# Mutating a nanobody against a bacterial XRE family transcriptional regulator

Target, an XRE family transcriptional regulator or one domain of it: MSRELQNSPDILARAFGDVLRSVRKERGLSQEELGDESGYHRTYVSLLERGLKSPSLQTIFQLAHALNTPPSKLLADVEGVMREMTP

Starting nanobody (VHH): QVQLVESGGGLVQPRGSLRLSCAASGFTFRNYGISWYRQAPGKEREMVSTIFSKSGKTNYSDSVKGRFTISRDNAKNTVYLHMNSLKPEDTAVYYCNAAIYGEDPWGQGTQVTVSS

Modelled complex:
């Protein structure tokens, strides 16, 4: 994979991270509790929320399931944040 | 077929109590978190409470915290919302929901009316 995608500001990874953090906090979960609910380690949850990792499709679905929100709703929110980030 | 059926609503006096039930079928209940929502006339549906599947952790909106209690019985595929110290502002149709892939399982809900 080209380092260009990993070295540029990854608007998608940042937008996903922002949405993930927002929904997690709305649900009253710590990063560790979301990790427990989703089957991911809290460090990975932290990396995702900070925009330092891009989630796979499977990761998106597992996190949405753990948060009791449709994956489609989660992704719609991501699109909304991306619009605000891009002029 | 996925179903979530709400019951237990009714008319109550202020500071009264009600217990709502959410009966689930057509999916592996214990694998899903369940949320209660409510919708007052002319307002958007808002989340009231969630109980998570793996941890069993519960969460409440600020407007109901300390007054409402969510619980689940996996053997009966049922979630309950125990509502105490009811206020007129709690008047709404109450819905339960689980985010099941490819489904939009909203039922008709159950009406809760708190007299003023």
């Amino acid at each position: 994979m080209s380092r260009e995608l990993q070295n540029s500001p990854d608007i998608l990874a940042r937008a996903f991270g922002d949405v993930l953090r927002s929904v997690r906090k709305e649900r009253g979960l710590s990063q560790e509790e979301l990790g427990d609910e989703s089957g991911y380690h809290r460090t990975y949850v932290s990396l995702l929320e900070r925009g330092l990792k891009s989630p796979s499709l499977q990761t998106i679905f597992q996190l949405a399931h753990a948060l009791n929100t449709p994956p489609s709703k989660l992704l719609a929110d991501v699109e909304g944040v991306m619009r605000e980030m891009t002029p | 077929q996925v179903q979530l059926v709400e019951s237990g609503g009714g008319l109550v006096q202020p500071r009264g109590s009600l217990r709502l039930s959410c009966a689930a079928s057509g999916f592996t209940f214990r694998n899903y978190g369940i949320s209660w929502y409510r919708q007052a006339p002319g307002k958007e549906r808002e989340m009231v409470s969630t109980i998570f599947s793996k941890s069993g952790k519960t969460n409440y909106s600020d407007s109901v915290k300390g007054r409402f209690t969510i619980s689940r019985d996996n053997a009966k595929n049922t979630v309950y919302l125990h509502m105490n110290s009811l206020k007129p502002e709690d008047t709404a149709v109450y819905y339960c929901n689980a985010a099941i892939y490819g489904e939009d399982p909203w039922g008709q809900g159950t009406q809760v009316t708190v007299s003023s």

Residues are numbered sequentially along each chain, without an antibody numbering scheme. All structures and binding effects described here were computed, and none was measured.

## The site

The nanobody's three binding loops met a surface of helices and connecting loops. CDR1 lay against the target's His65 and Asn68. CDR2 hydrogen-bonded to the target's Glu37, formed a salt bridge with Glu33, and rested on Arg27 and Leu29. CDR3 reached the target's Asn68 through Pro71, as well as Phe61. All mutations below were in the nanobody, and each variant was built on the best design so far and compared with it.

## Y32H

Variant Y32H, modelled against the target, showed a loss in affinity. In CDR1, Tyr32 had packed on the target's His65, whereas histidine made no lasting contact. The neighboring Asn31 also lost its backbone hydrogen bond to His65. The smaller, more polar ring probably covered this spot less well, and new CDR2 contacts did not compensate.

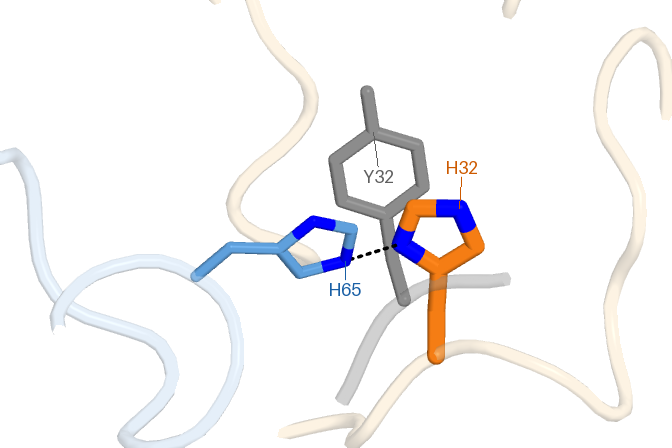
Y32H beside the target's His65, with the old side chain in gray, the new one in orange and target residues in blue. Each close-up shows one of several predicted models, with close polar atoms joined by dashes; some don't hold up in repeat predictions, and the text doesn't count them.

## N31T/Y32N/S35G

In the presence of N31T/Y32N/S35G, predicted binding appeared greatly diminished. The original CDR1 residues had supplied a backbone hydrogen bond and packing at the target's His65, and a hydrogen bond to its Asn68. The variant could not be placed reliably on the target, and no single mutation could be blamed.

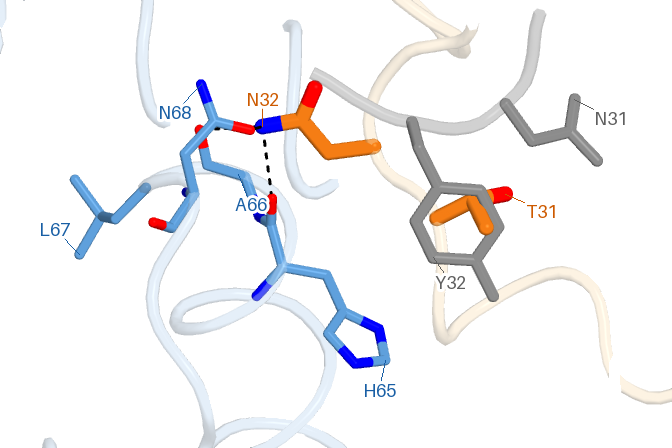
Y32N and N31T with the target's His65, Ala66, Leu67 and Asn68.

## N31L

Predicted affinity after N31L stood far below that of the best design so far, and no dependable binding position emerged. Asn31 had bonded to the target's His65 through its backbone, which leucine also has, so that contact alone did not explain the loss. The polar side chain may have helped CDR1 hold its shape.

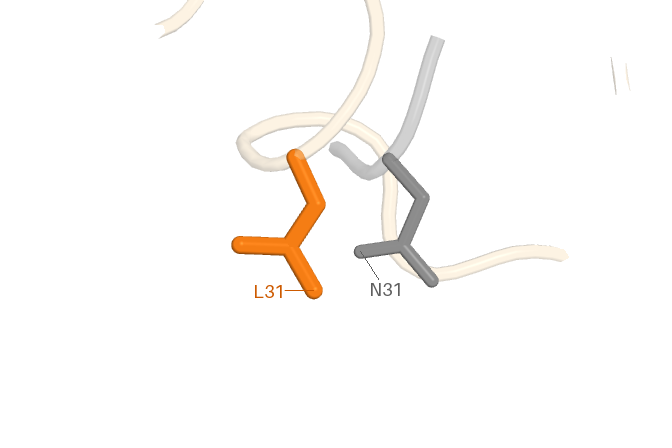
N31L, with no target residue close enough to be drawn.

## Y32F/S53T/A98K

Relative to the best design so far, Y32F/S53T/A98K made the predicted interaction much weaker. Tyr32 had packed on the target's His65, Ser53 in CDR2 had hydrogen-bonded to its Glu37, and Ala98 in CDR3 had only grazed its Asn68. Lysine added considerable bulk and a charge, but with the complex now uncertain, its effect could not be separated from the two milder changes.

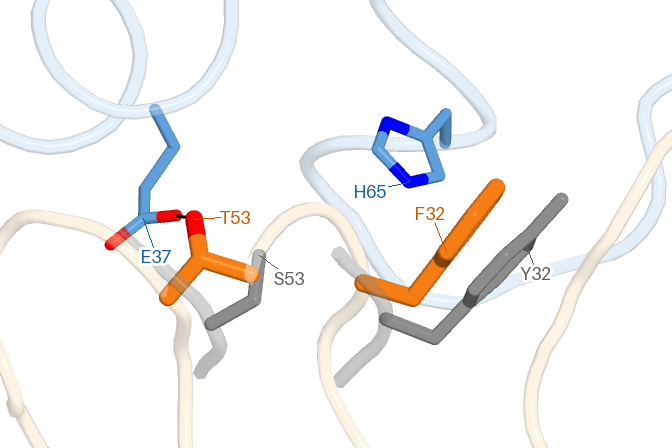
S53T and Y32F with the target's Glu37 and His65.

## G33A/K54T/Y101H

Variant G33A/K54T/Y101H showed a large loss in computed affinity. All three loops changed at once: Gly33 had bonded through its backbone to the target's Asn68, Lys54 had held its Glu37, and Tyr101 had lain against its Phe61 and Pro71. No convincing arrangement of the two proteins remained, leaving the cause unresolved.

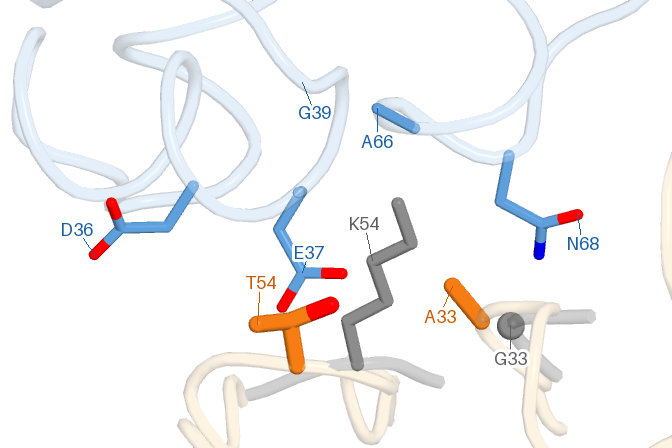
K54T and G33A near the target's Asp36, Glu37, Ala66 and Asn68.

## G33P/S53A/N97Y

With G33P/S53A/N97Y, predicted binding appeared enhanced. Proline, which has no backbone NH, replaced the hydrogen bond from Gly33 with packing on the target's Ala66 and Asn68, and may have stiffened CDR1. Ala53 gave up the serine's side-chain bond to the target's Glu37 but kept the backbone bond.

In CDR3, Asn97 had scarcely reached the target's Asn68, whereas Tyr97 packed on it and made a backbone hydrogen bond. The gain belonged to the combination, and all three mutations were carried forward.

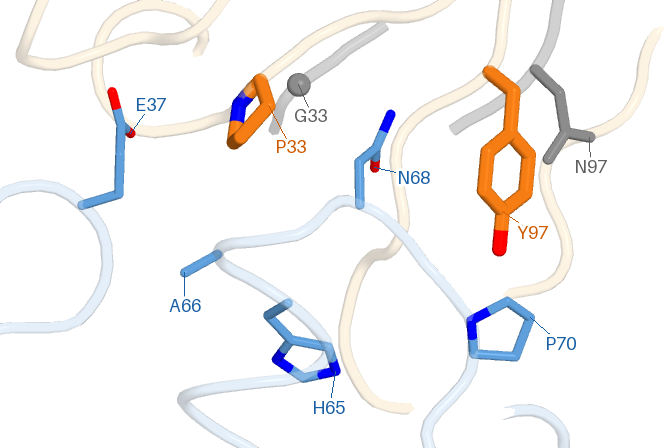
G33P and N97Y among the target's Glu37, His65, Ala66, Asn68 and Pro70.

## Y101N

Predicted affinity after Y101N stood about level with that of the best design so far, which was retained. Tyr101 now packed on the target's Phe61 and His65, and asparagine held neither. Framework residue Met47 regained contact with the target's Arg27. Either the tyrosine contributed little overall, or such shifts offset its removal.

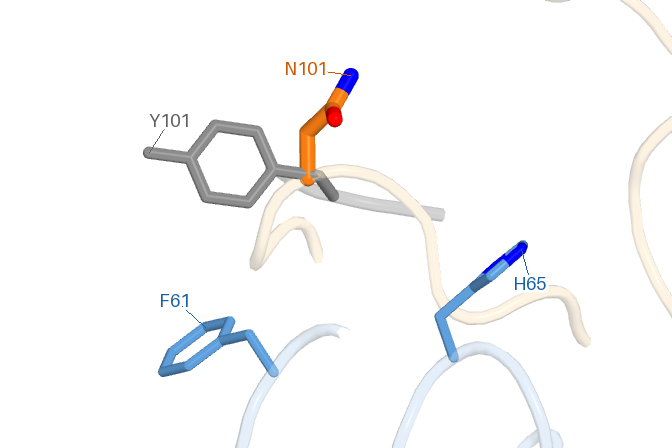
Y101N beside the target's Phe61 and His65.

## S35E

S35E made the modelled interaction neither clearly stronger nor weaker, and was not kept. Like Ser35, glutamate hydrogen-bonded to the target's Asn68. It also packed on Asn68 and Arg27 and formed a salt bridge with the latter. The cost of stripping water from a charged group may have cancelled the benefit, as may the loss of packing by the nanobody's Tyr97 and Tyr101.

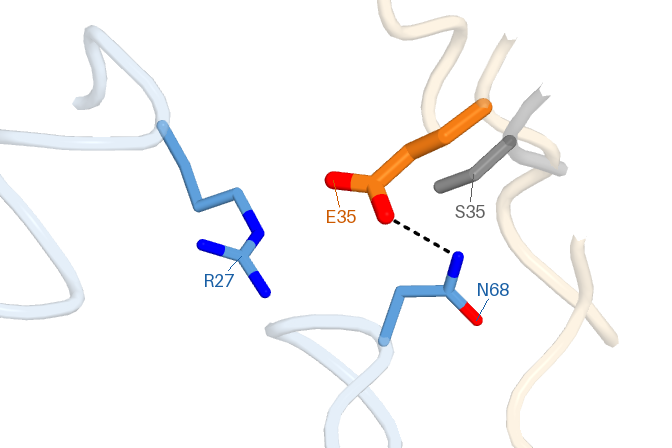
S35E with the target's Arg27 and Asn68.

## F52N/Y97I/A99N

Variant F52N/Y97I/A99N showed a large drop in predicted affinity. In CDR2, Phe52 had spanned the target's Arg27, Leu29, Glu37 and Leu67, but asparagine reached only Glu37. Ile97 was left with little hold on the target's Asn68. Asn99 kept the alanine's backbone bond to Asn68 and added further hydrogen bonds there. These apparently could not make up for the loss of two aromatic side chains, although the individual effects were not isolated.

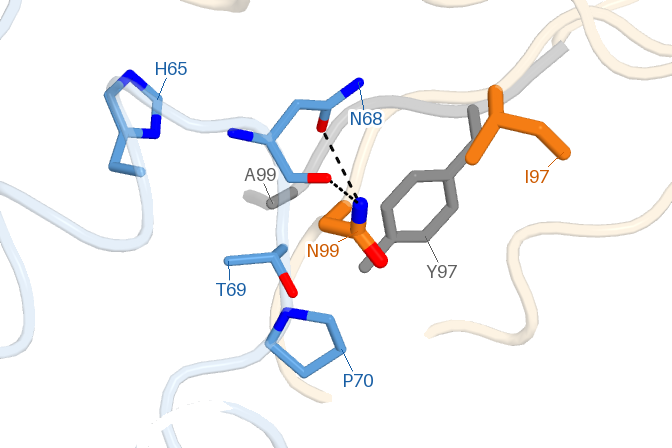
A99N and Y97I with the target's His65, Asn68, Thr69 and Pro70.

## Y97N

In the presence of Y97N, predicted binding appeared diminished. Restoring the original asparagine removed both the packing and the backbone hydrogen bond at the target's Asn68. Because Pro33 and Ala53 stayed in place, this reversal indicated that Tyr97 had contributed to the earlier gain.

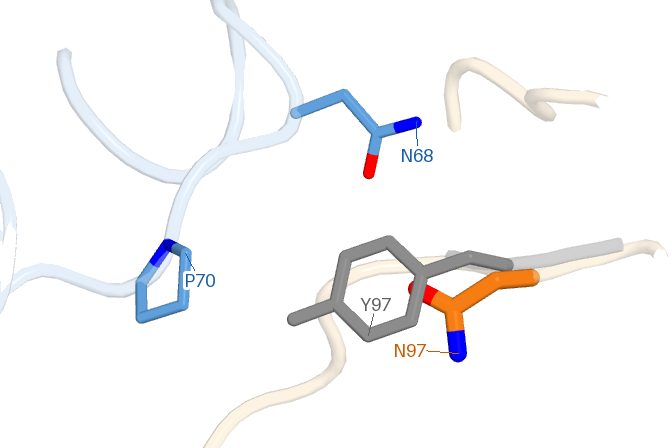
Y97N beside the target's Asn68 and Pro70.

## P33I

Computed affinity after P33I stood below that of the best design so far. Isoleucine packed on the target's Ala66 and Asn68, as proline had. Farther away, the nanobody's Phe52 and Asn59 both lost their packing on the target's Arg27. The bulkier residue, lacking proline's backbone constraint, may have altered how the nanobody sat.

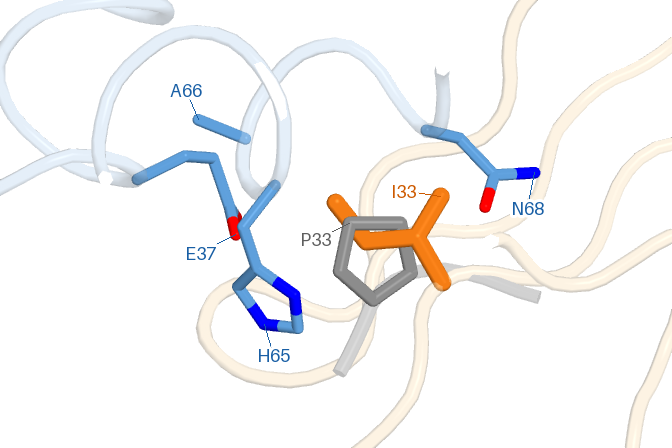
P33I among the target's Glu37, His65, Ala66 and Asn68.

## Y101I

Relative to the best design so far, Y101I made the predicted interaction stronger, and it was carried forward. Tyrosine had packed on the target's Phe61 and His65, while isoleucine settled against Phe61 and Pro71. The nanobody's Asn31 recovered its backbone bond to His65, though Tyr97 stopped packing on the target's Asn68. A compact, branched hydrocarbon probably suited this nonpolar patch better than either the large tyrosine or the polar asparagine.

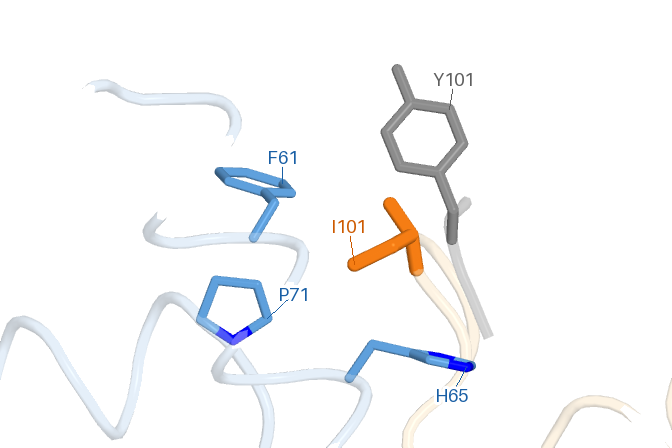
Y101I with the target's Phe61, His65 and Pro71.

## F52L/N59D/Y97R

Variant F52L/N59D/Y97R, modelled against the target, lost a great deal of affinity and had no reliable placement. Phe52 had covered the target's Arg27, Leu29 and Glu37, Asn59 in CDR2 had bonded to the backbone of its Glu26, and Tyr97 had bonded to its Asn68. Two rings were removed and two charges introduced together, so the cause could not be assigned from this variant.

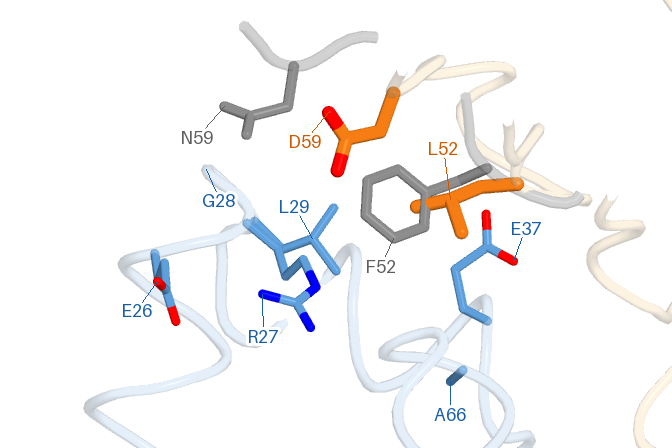
F52L and N59D near the target's Glu26, Arg27, Leu29 and Glu37.

## N59T

With N59T, predicted binding appeared enhanced, and the mutation was kept. Asparagine had bonded to the backbone of the target's Glu26 and packed on Arg27. Threonine bonded to the backbone of Arg27 instead and packed on both Arg27 and Gly28, while the nanobody's Phe52 lost contact with that arginine. A short side chain carrying both a hydroxyl and a methyl group seemed to fit this helix end more closely.

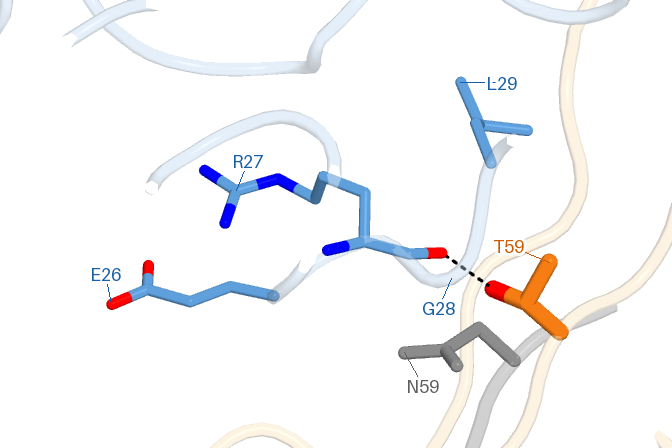
N59T beside the target's Glu26, Arg27, Gly28 and Leu29.

## K54N

Predicted affinity after K54N stood about level with that of the best design so far, so Lys54 stayed. Both residues packed on the target's Glu37 and bonded to it through their own backbone. Asparagine added a bond to the backbone of Glu37 without evident benefit. The lysine had formed no salt bridge, which may explain why its charge was dispensable.

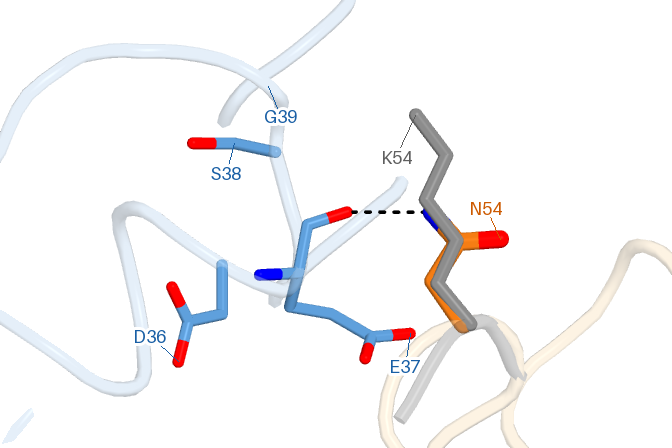
K54N with the target's Asp36, Glu37, Ser38 and Gly39.

## Y97R

Y97R made the predicted interaction much weaker, and was discarded. Arginine kept the tyrosine's backbone hydrogen bond to the target's Asn68, so the contacts did not explain the drop. A flexible, charged side chain may have been poorly accommodated where the ring had sat. This mutation could also have contributed to the loss with F52L/N59D/Y97R.

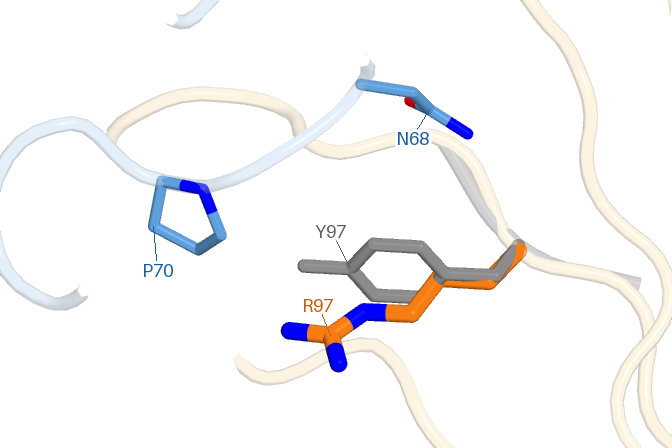
Y97R beside the target's Asn68 and Pro70.

## The resulting design

The best design overall carried G33P/S53A/N59T/N97Y/Y101I. It was predicted to bind far better than the starting nanobody, and its interface was modelled with confidence.

Final sequence: QVQLVESGGGLVQPRGSLRLSCAASGFTFRNYPISWYRQAPGKEREMVSTIFAKSGKTTYSDSVKGRFTISRDNAKNTVYLHMNSLKPEDTAVYYCYAAIIGEDPWGQGTQVTVSS

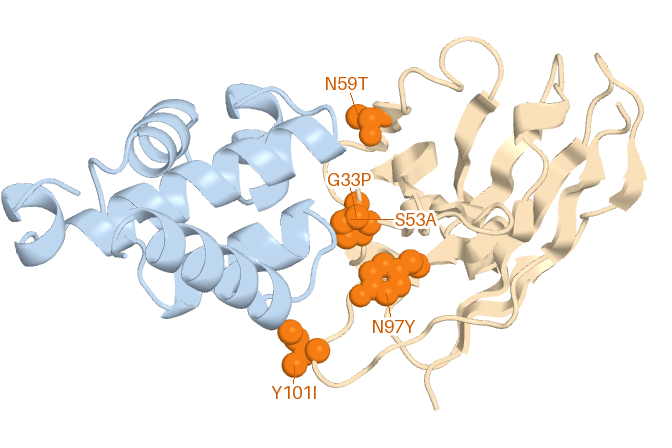
The final complex, with the target in pale blue, the nanobody in pale orange and side chains that differ from the start as orange spheres.

## What this target wants from a binder

The predictions favored a binder that surrounded the target's Asn68, with Pro33 packing on it, Ser35 hydrogen-bonding to it, and the backbones of Tyr97 and Ala99 adding further bonds. Proline was preferred to isoleucine at position 33, and tyrosine to asparagine or arginine at 97. Beside the target's His65, the predictions favored keeping the polar Asn31 and the aromatic Tyr32.

The target's Glu37 was held largely by the backbone of nanobody positions 53 to 55, helped by the Ser55 hydroxyl, and position 54 accepted either lysine or asparagine. Nearby, Phe52 covered the target's Leu29 and Lys57 paired with its Glu33, though neither was mutated alone. Toward the ends of the site, the predictions favored modest, branched side chains: threonine at 59 for the target's Arg27 and Gly28, and isoleucine at 101 for its Phe61 and Pro71.

The clearest things to avoid were leucine at 31 and arginine at 97, followed by histidine at 32. Extra polar contacts from Glu35 or Asn54 brought no predicted gain, which suggested that a close fit mattered more here than added hydrogen bonds or salt bridges.